Q: What is the target?

A: It is a carrier domain-containing protein from Paenibacillus, possibly just one domain of it. The site in question consists of strands and adjoining loops, where acidic side chains lie beside hydrophobic ones.

Q: The target sequence is: MMDSKIFEIIKDVVNSYLLELDQVVVIESEVIYGNNKIEYALSSDEYMASISILQNLTYDFFVLDIESETAIVSKTEQFKEIDELFCDLKVDIASFANFKK

The starting binder, a nanobody, is: QVQLQESGGGLVQTGGSLRLSCKASGRTSGVFKMAWSRQAPGKQREFVASILLVSGRTYYSGSVKGRFTVSRDNAKETVYLQMNDLKPEDSAVYYCAADTPRALGGSSEEGYYWGRGTQVTVSS

How should I read the results?

A: All structures and outcomes here are computed, and none has been confirmed by experiment. Each design makes swaps in the incumbent, the best binder so far, and is compared with it. Numbering runs sequentially along each chain, not by an antibody scheme. The starting binder has no reliable pose on the target.

Q: What does p.Leu52Ser do in the binder's CDR2 loop?

A: It ranks lower, so the start remains the incumbent. Neither version docks convincingly, leaving no contacts to explain the difference.

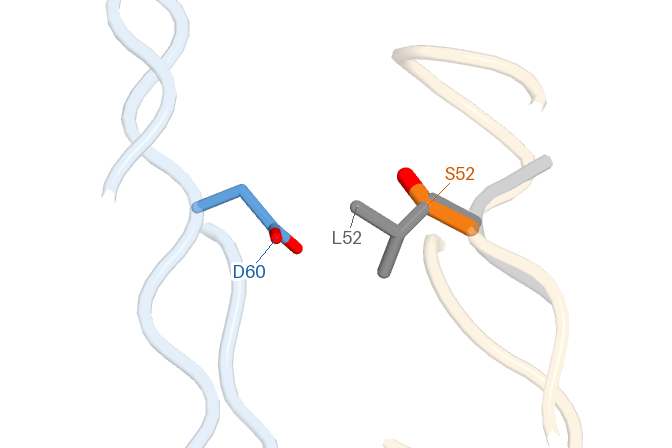
p.Leu52Ser near target Asp60, with the old binder laid onto the new pose; in close-ups the old side chain is gray, the new one orange and target residues blue. Throughout, dashed lines are the polar contacts of just the one model drawn; the description keeps to bonds found in a majority of the models.

Q: And p.Phe32Leu, in CDR1?

A: Predicted affinity rises, and this becomes the incumbent. A credible pose appears, with Leu32 against the target's Glu28 and Ala41. The smaller, more flexible side chain may fit where a rigid ring does not.

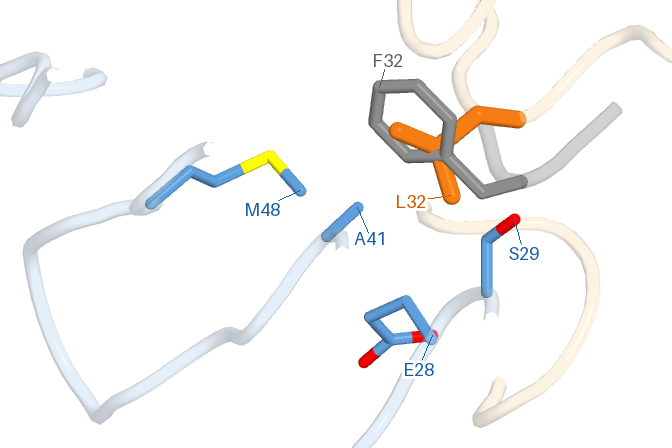
p.Phe32Leu with target Glu28, Ser29, Ala41 and Met48.

Q: What about p.Leu104Trp + p.Gly105Lys in CDR3?

A: The modelled interface improves, and both swaps are kept. Leu104 meets only the target's Met48, whereas tryptophan also reaches Ser50, Phe62 and Leu64. Lys105 rests on target Phe62, which glycine only grazes. Binder Arg57 loses a hydrogen bond to the backbone of target Ser44. Broader hydrophobic coverage probably outweighs that loss, though this design cannot divide the credit between the swaps.

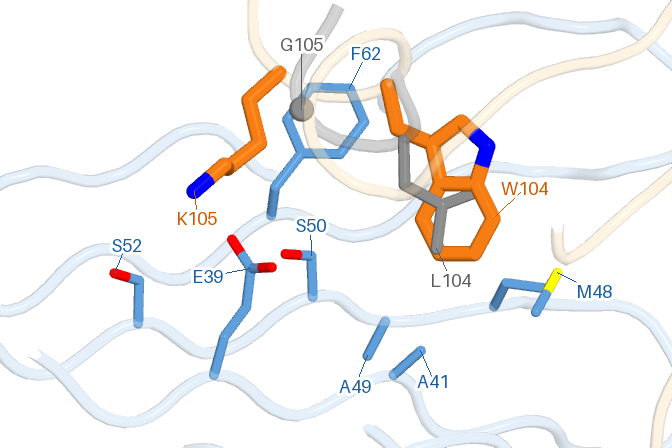
p.Leu104Trp + p.Gly105Lys with target Met48, Ala49, Ser50 and Phe62.

Q: How does p.Leu52Tyr + p.Ser55Asn fare in CDR2?

A: It ranks far lower. In the incumbent, Leu52 lies against target Glu28 and Met48, while Ser55 hydrogen-bonds to Glu28 through both backbone and side chain. The variant docks differently: Tyr52 bonds to target Ser50 and Asp60 and leans on Phe62, and Asn55 bonds to Ser74. These new bonds apparently cannot replace the hold on Glu28.

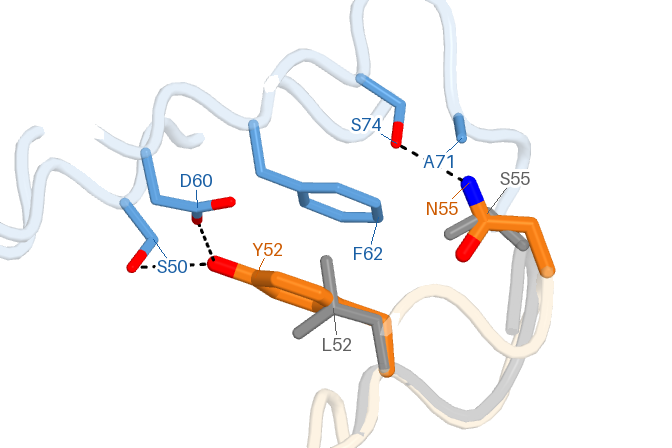
p.Leu52Tyr + p.Ser55Asn with target Ser50, Asp60, Phe62 and Ser74, the old binder laid onto the new pose.

Q: What happens with p.Leu32Asn?

A: Predicted affinity is lower. Leu32, which now sits against target Ser29, gives way to an amide that hydrogen-bonds to Ser29 and touches Glu28. Binder Lys33, Val54 and Arg57 also gain contacts, so the contacts alone do not explain the drop. Burying a polar group here may cost more than its bond returns.

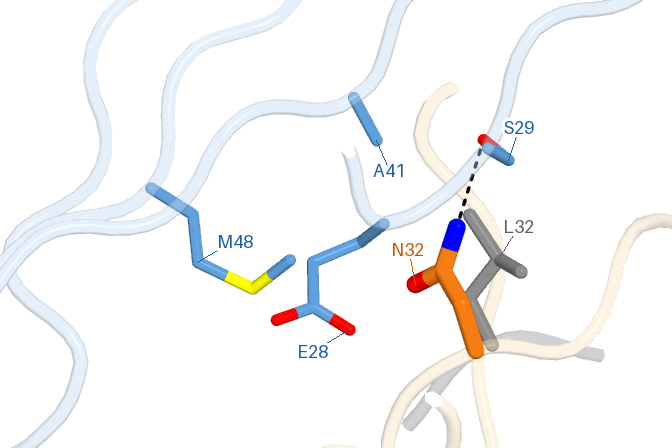
p.Leu32Asn with target Glu28, Ser29, Ala41 and Met48.

Q: And restoring the original residue with p.Leu32Phe?

A: Predicted affinity falls sharply. The ring trades target Ser29 for Glu28, Ala41 and Met48. Binder Lys33 gains a salt bridge to target Glu69 and Val54 engages Glu28, but Arg57 loses its hydrogen bonds and packing at target Ser43. The added bulk may nudge CDR2 out of place.

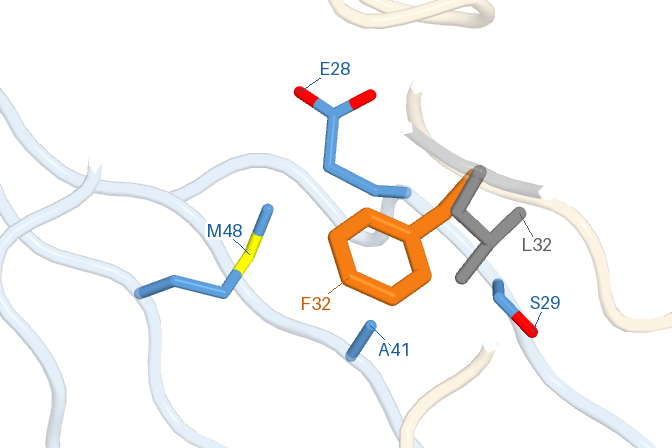
p.Leu32Phe with target Glu28, Ser29, Ala41 and Met48.

Q: What comes of p.Arg57Asp + p.Pro101Asp, in CDR2 and CDR3?

A: The modelled interface deteriorates severely, and no dependable pose remains. In the incumbent, Arg57 hydrogen-bonds to target Ser43, lies along Ser43 and Ser44, and forms a salt bridge with Asp45. Pro101 only brushes target Ala41 and Ser50. Bringing negative charge to an acidic surface is a plausible cause, though the swaps are not separated.

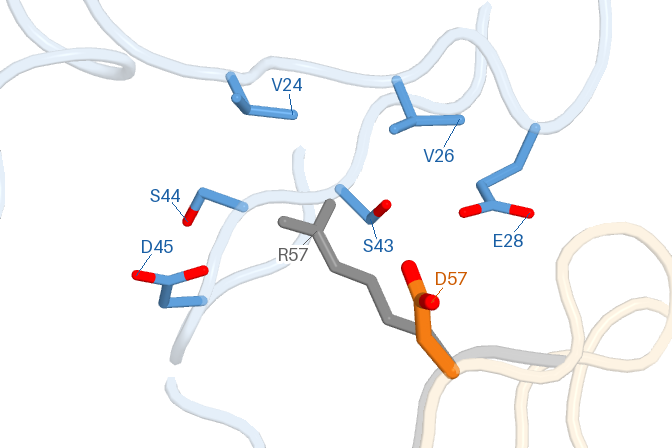
p.Arg57Asp with target Ser43, Ser44 and Asp45, the variant laid onto the earlier pose.

Q: What about p.Leu52Thr?

A: This is expected to help, and it gives a new incumbent. Threonine keeps leucine's packing on target Glu28 and Met48 and adds a hydrogen bond to Glu28. Binder Leu32 also gains contact with target Glu28 and Ala41, and Lys33 with Met48. A hydroxyl beside a methyl group seems to suit this half-polar spot. Serine, tried before there is a settled pose, lacks that methyl.

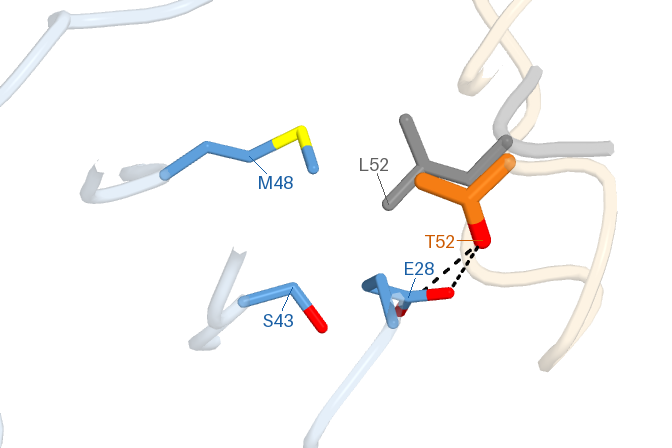
p.Leu52Thr with target Glu28, Ser43 and Met48.

Q: And p.Ser55Asn by itself?

A: Predicted affinity is far lower. Ser55's hydrogen bonds to target Glu28 disappear along with any trustworthy pose. Asparagine can donate hydrogen bonds too, but is probably too long for this geometry. This swap may also have contributed to the drop when paired with Tyr52.

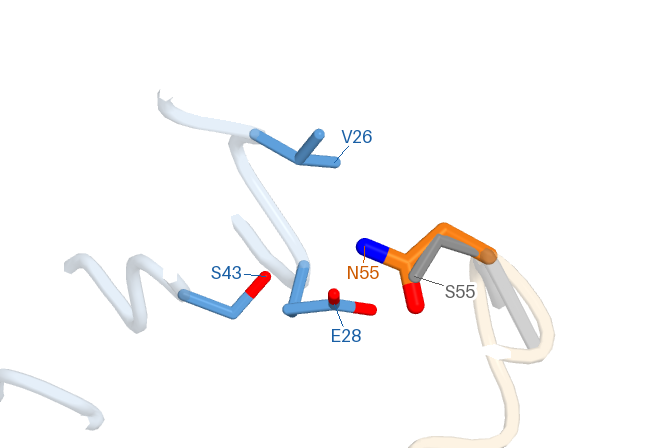
p.Ser55Asn with target Val26, Glu28 and Ser43, the variant laid onto the earlier pose.

Q: What does p.Val54Ala do next door?

A: It ranks higher and is carried forward. Both valine and alanine rest against target Glu28, so the contacts offer no clear reason. A smaller side chain might let CDR2 settle more comfortably around the glutamate.

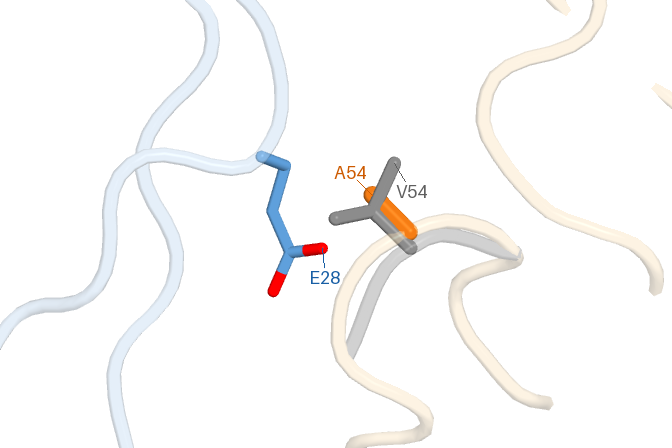
p.Val54Ala with target Glu28.

Q: How about p.Trp104Leu?

A: This is expected to hurt badly. Trp104 covers target Met48, Ala49, Ser50, Phe62 and Leu64, whereas leucine holds no consistent contact and the pose shifts. Since Lys105 is still present, this shows that the tryptophan matters in its own right, probably through its broad, flat ring.

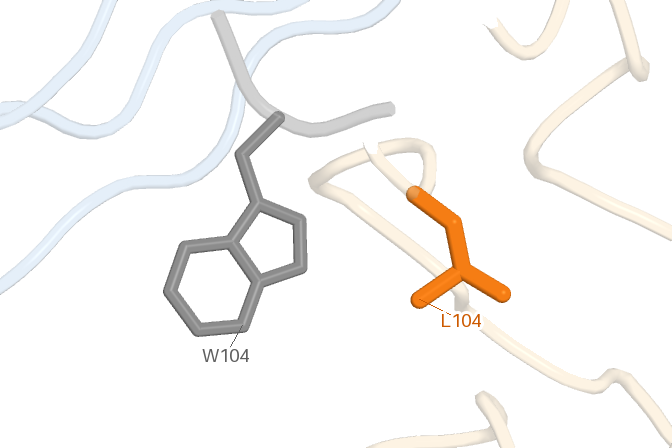
p.Trp104Leu, with the old binder laid onto the new pose and no target residue close enough to draw.

Q: And p.Leu32Phe + p.Trp104Leu together?

A: The pair ranks lower. Phe32 keeps the incumbent's contacts with target Ala41 and Met48 but loses Glu28. Leu104 stays on its patch here, though it misses target Leu64. Binder Thr52 loses Met48, while Pro101 gains target Glu39, Tyr40 and Ala41. That new packing may be why the drop is milder than with p.Trp104Leu alone.

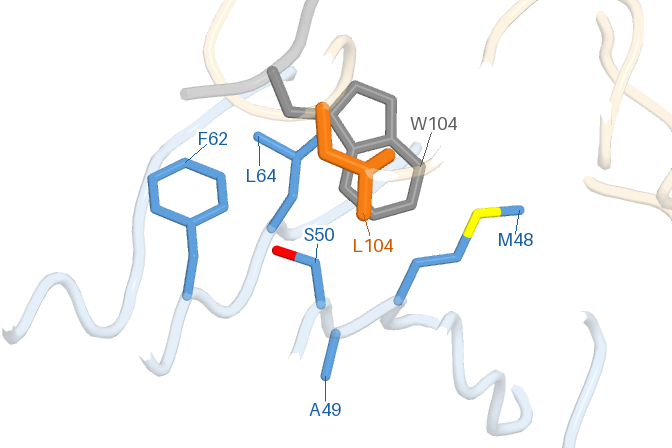
p.Trp104Leu with target Met48, Ala49, Ser50, Phe62 and Leu64.

Q: What about p.Leu32Phe + p.Thr52Gln?

A: Predicted affinity falls steeply. Binder Leu32 and Thr52 both sit on target Glu28 and Met48, with Thr52 hydrogen-bonded to Glu28, and the variant has no credible pose at all. Enlarging both may overcrowd their shared space, but neither swap can be singled out.

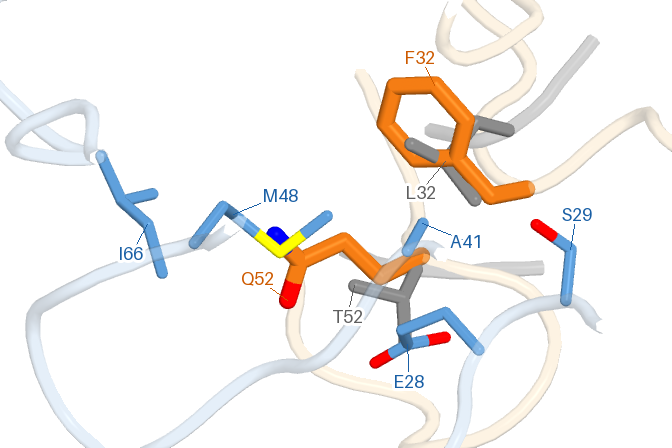
p.Leu32Phe + p.Thr52Gln with target Glu28, Ser29, Ala41 and Met48.

Q: And p.Leu32Phe + p.Arg102Tyr, which also alters CDR3?

A: It ranks much lower. Phe32 exchanges target Glu28 for Ser29 while retaining Ala41 and Met48. Arg102 has no lasting contact, and tyrosine merely skims target Lys37 and Glu39, so it seems to offer little in return.

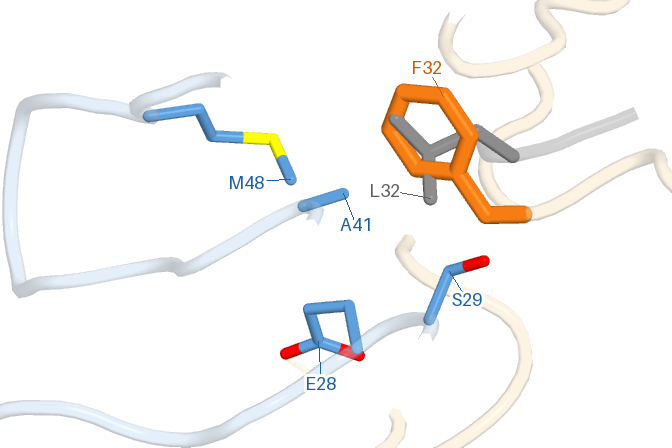
p.Leu32Phe with target Glu28, Ser29, Ala41 and Met48.

Q: What happens with p.Ser55Gly + p.Trp104Leu?

A: The modelled interface deteriorates greatly, leaving no reliable pose. Glycine removes the hydroxyl that bonds to target Glu28, and leucine removes the ring spanning Met48, Phe62 and Leu64. Because p.Trp104Leu alone already causes a large drop, glycine's share is unknown.

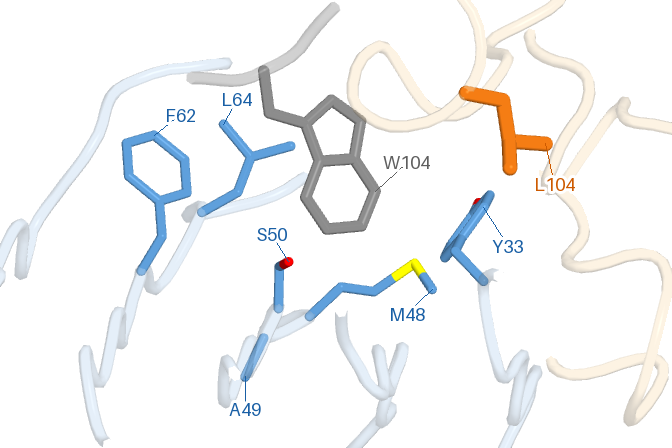
p.Trp104Leu with target Met48, Ser50, Phe62 and Leu64, the variant laid onto the earlier pose.

Q: And p.Leu32Phe alone on this incumbent?

A: Predicted affinity is again much lower. Phenylalanine touches the same target residues as leucine, Glu28, Ala41 and Met48, so the contacts do not account for it. A poorer fit of the ring is the likeliest inference.

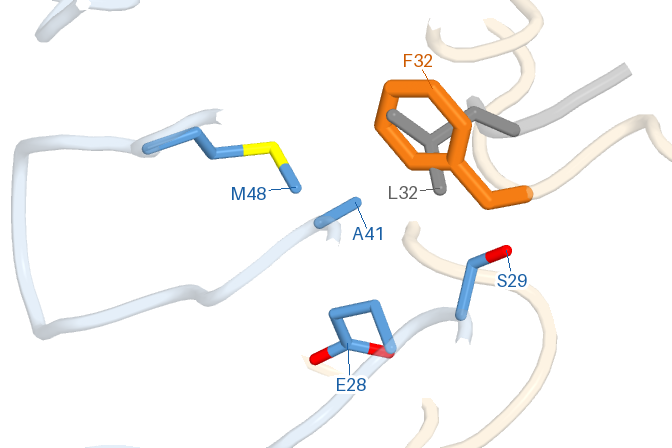
p.Leu32Phe with target Glu28, Ser29, Ala41 and Met48.

Q: What does p.Lys33Ile do in CDR1?

A: It is expected to hurt. Lysine lies across target Met48 and Ile66, while isoleucine scarcely reaches Met48, and binder Leu32 loses Met48 as well. Lysine's long hydrocarbon stem seems to supply reach that a branched side chain lacks, and its charge may suit the acidic surroundings.

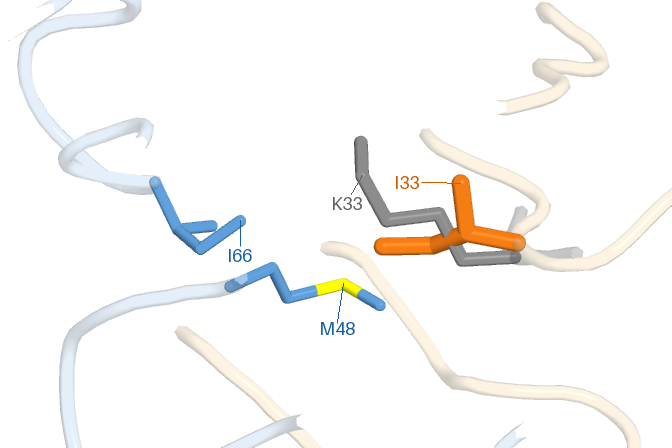
p.Lys33Ile with target Met48 and Ile66.

Q: And p.Arg57Pro?

A: It ranks far lower, with no convincing pose. Arg57 hydrogen-bonds to the target backbone at Val24, Ser43 and Ser44 and to the Ser43 side chain, and pairs with Asp45. Proline can do none of this and may also distort CDR2.

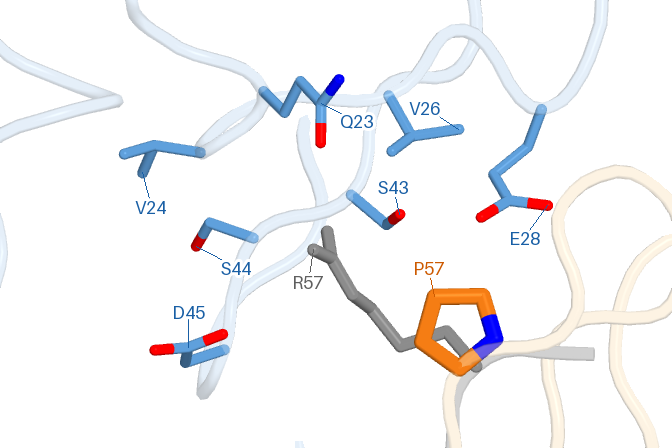
p.Arg57Pro with target Val24, Ser43, Ser44 and Asp45, the variant laid onto the earlier pose.

Q: Which design is best overall?

A: It is the one carrying p.Phe32Leu + p.Leu52Thr + p.Val54Ala + p.Leu104Trp + p.Gly105Lys. It ranks far higher than the start, and its interface is predicted with confidence.

Its sequence is: QVQLQESGGGLVQTGGSLRLSCKASGRTSGVLKMAWSRQAPGKQREFVASITLASGRTYYSGSVKGRFTVSRDNAKETVYLQMNDLKPEDSAVYYCAADTPRAWKGSSEEGYYWGRGTQVTVSS

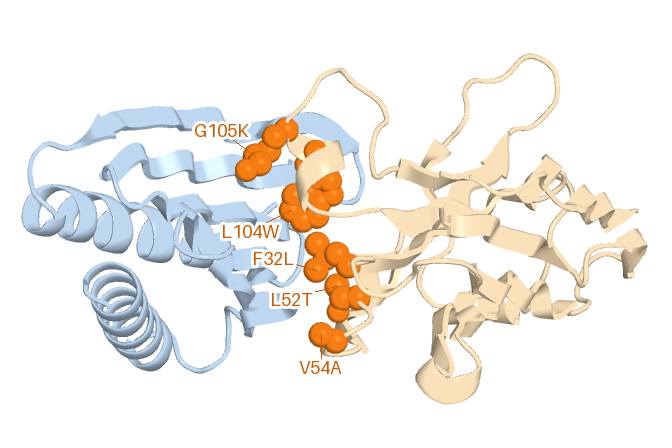
The final complex, with the target pale blue, the binder pale orange and side chains that differ from the start as orange spheres.

Q: So what does this target want from a binder?

A: Around target Glu28, the predictions favor compact side chains: hydroxyls from binder Thr52 and Ser55, a small Ala54, and an aliphatic Leu32 that also meets target Ala41 and Met48. They favor a large aromatic, Trp104, over target Met48, Phe62 and Leu64.

Long, positive side chains complete the picture. Binder Arg57 holds the target from Ser43 to Asp45, and Lys33 spans Met48 and Ile66. Lys105, never tested alone, rests on target Phe62 and forms a salt bridge with Asp60.

Other modelled contacts go untested. Binder Tyr59 bonds to the target backbone at Ser44 and Tyr47. In the framework, Arg45 pairs with target Glu69, Phe47 lies on Ile66 and Glu67, and Ser61 and Gly62 meet Glu67.

On the binder, the predictions argue against phenylalanine or asparagine at 32, isoleucine at 33, asparagine at 55, leucine at 104 and replacing Arg57. Larger residues at 52 and added negative charge also look unfavorable, though they appear only alongside other swaps.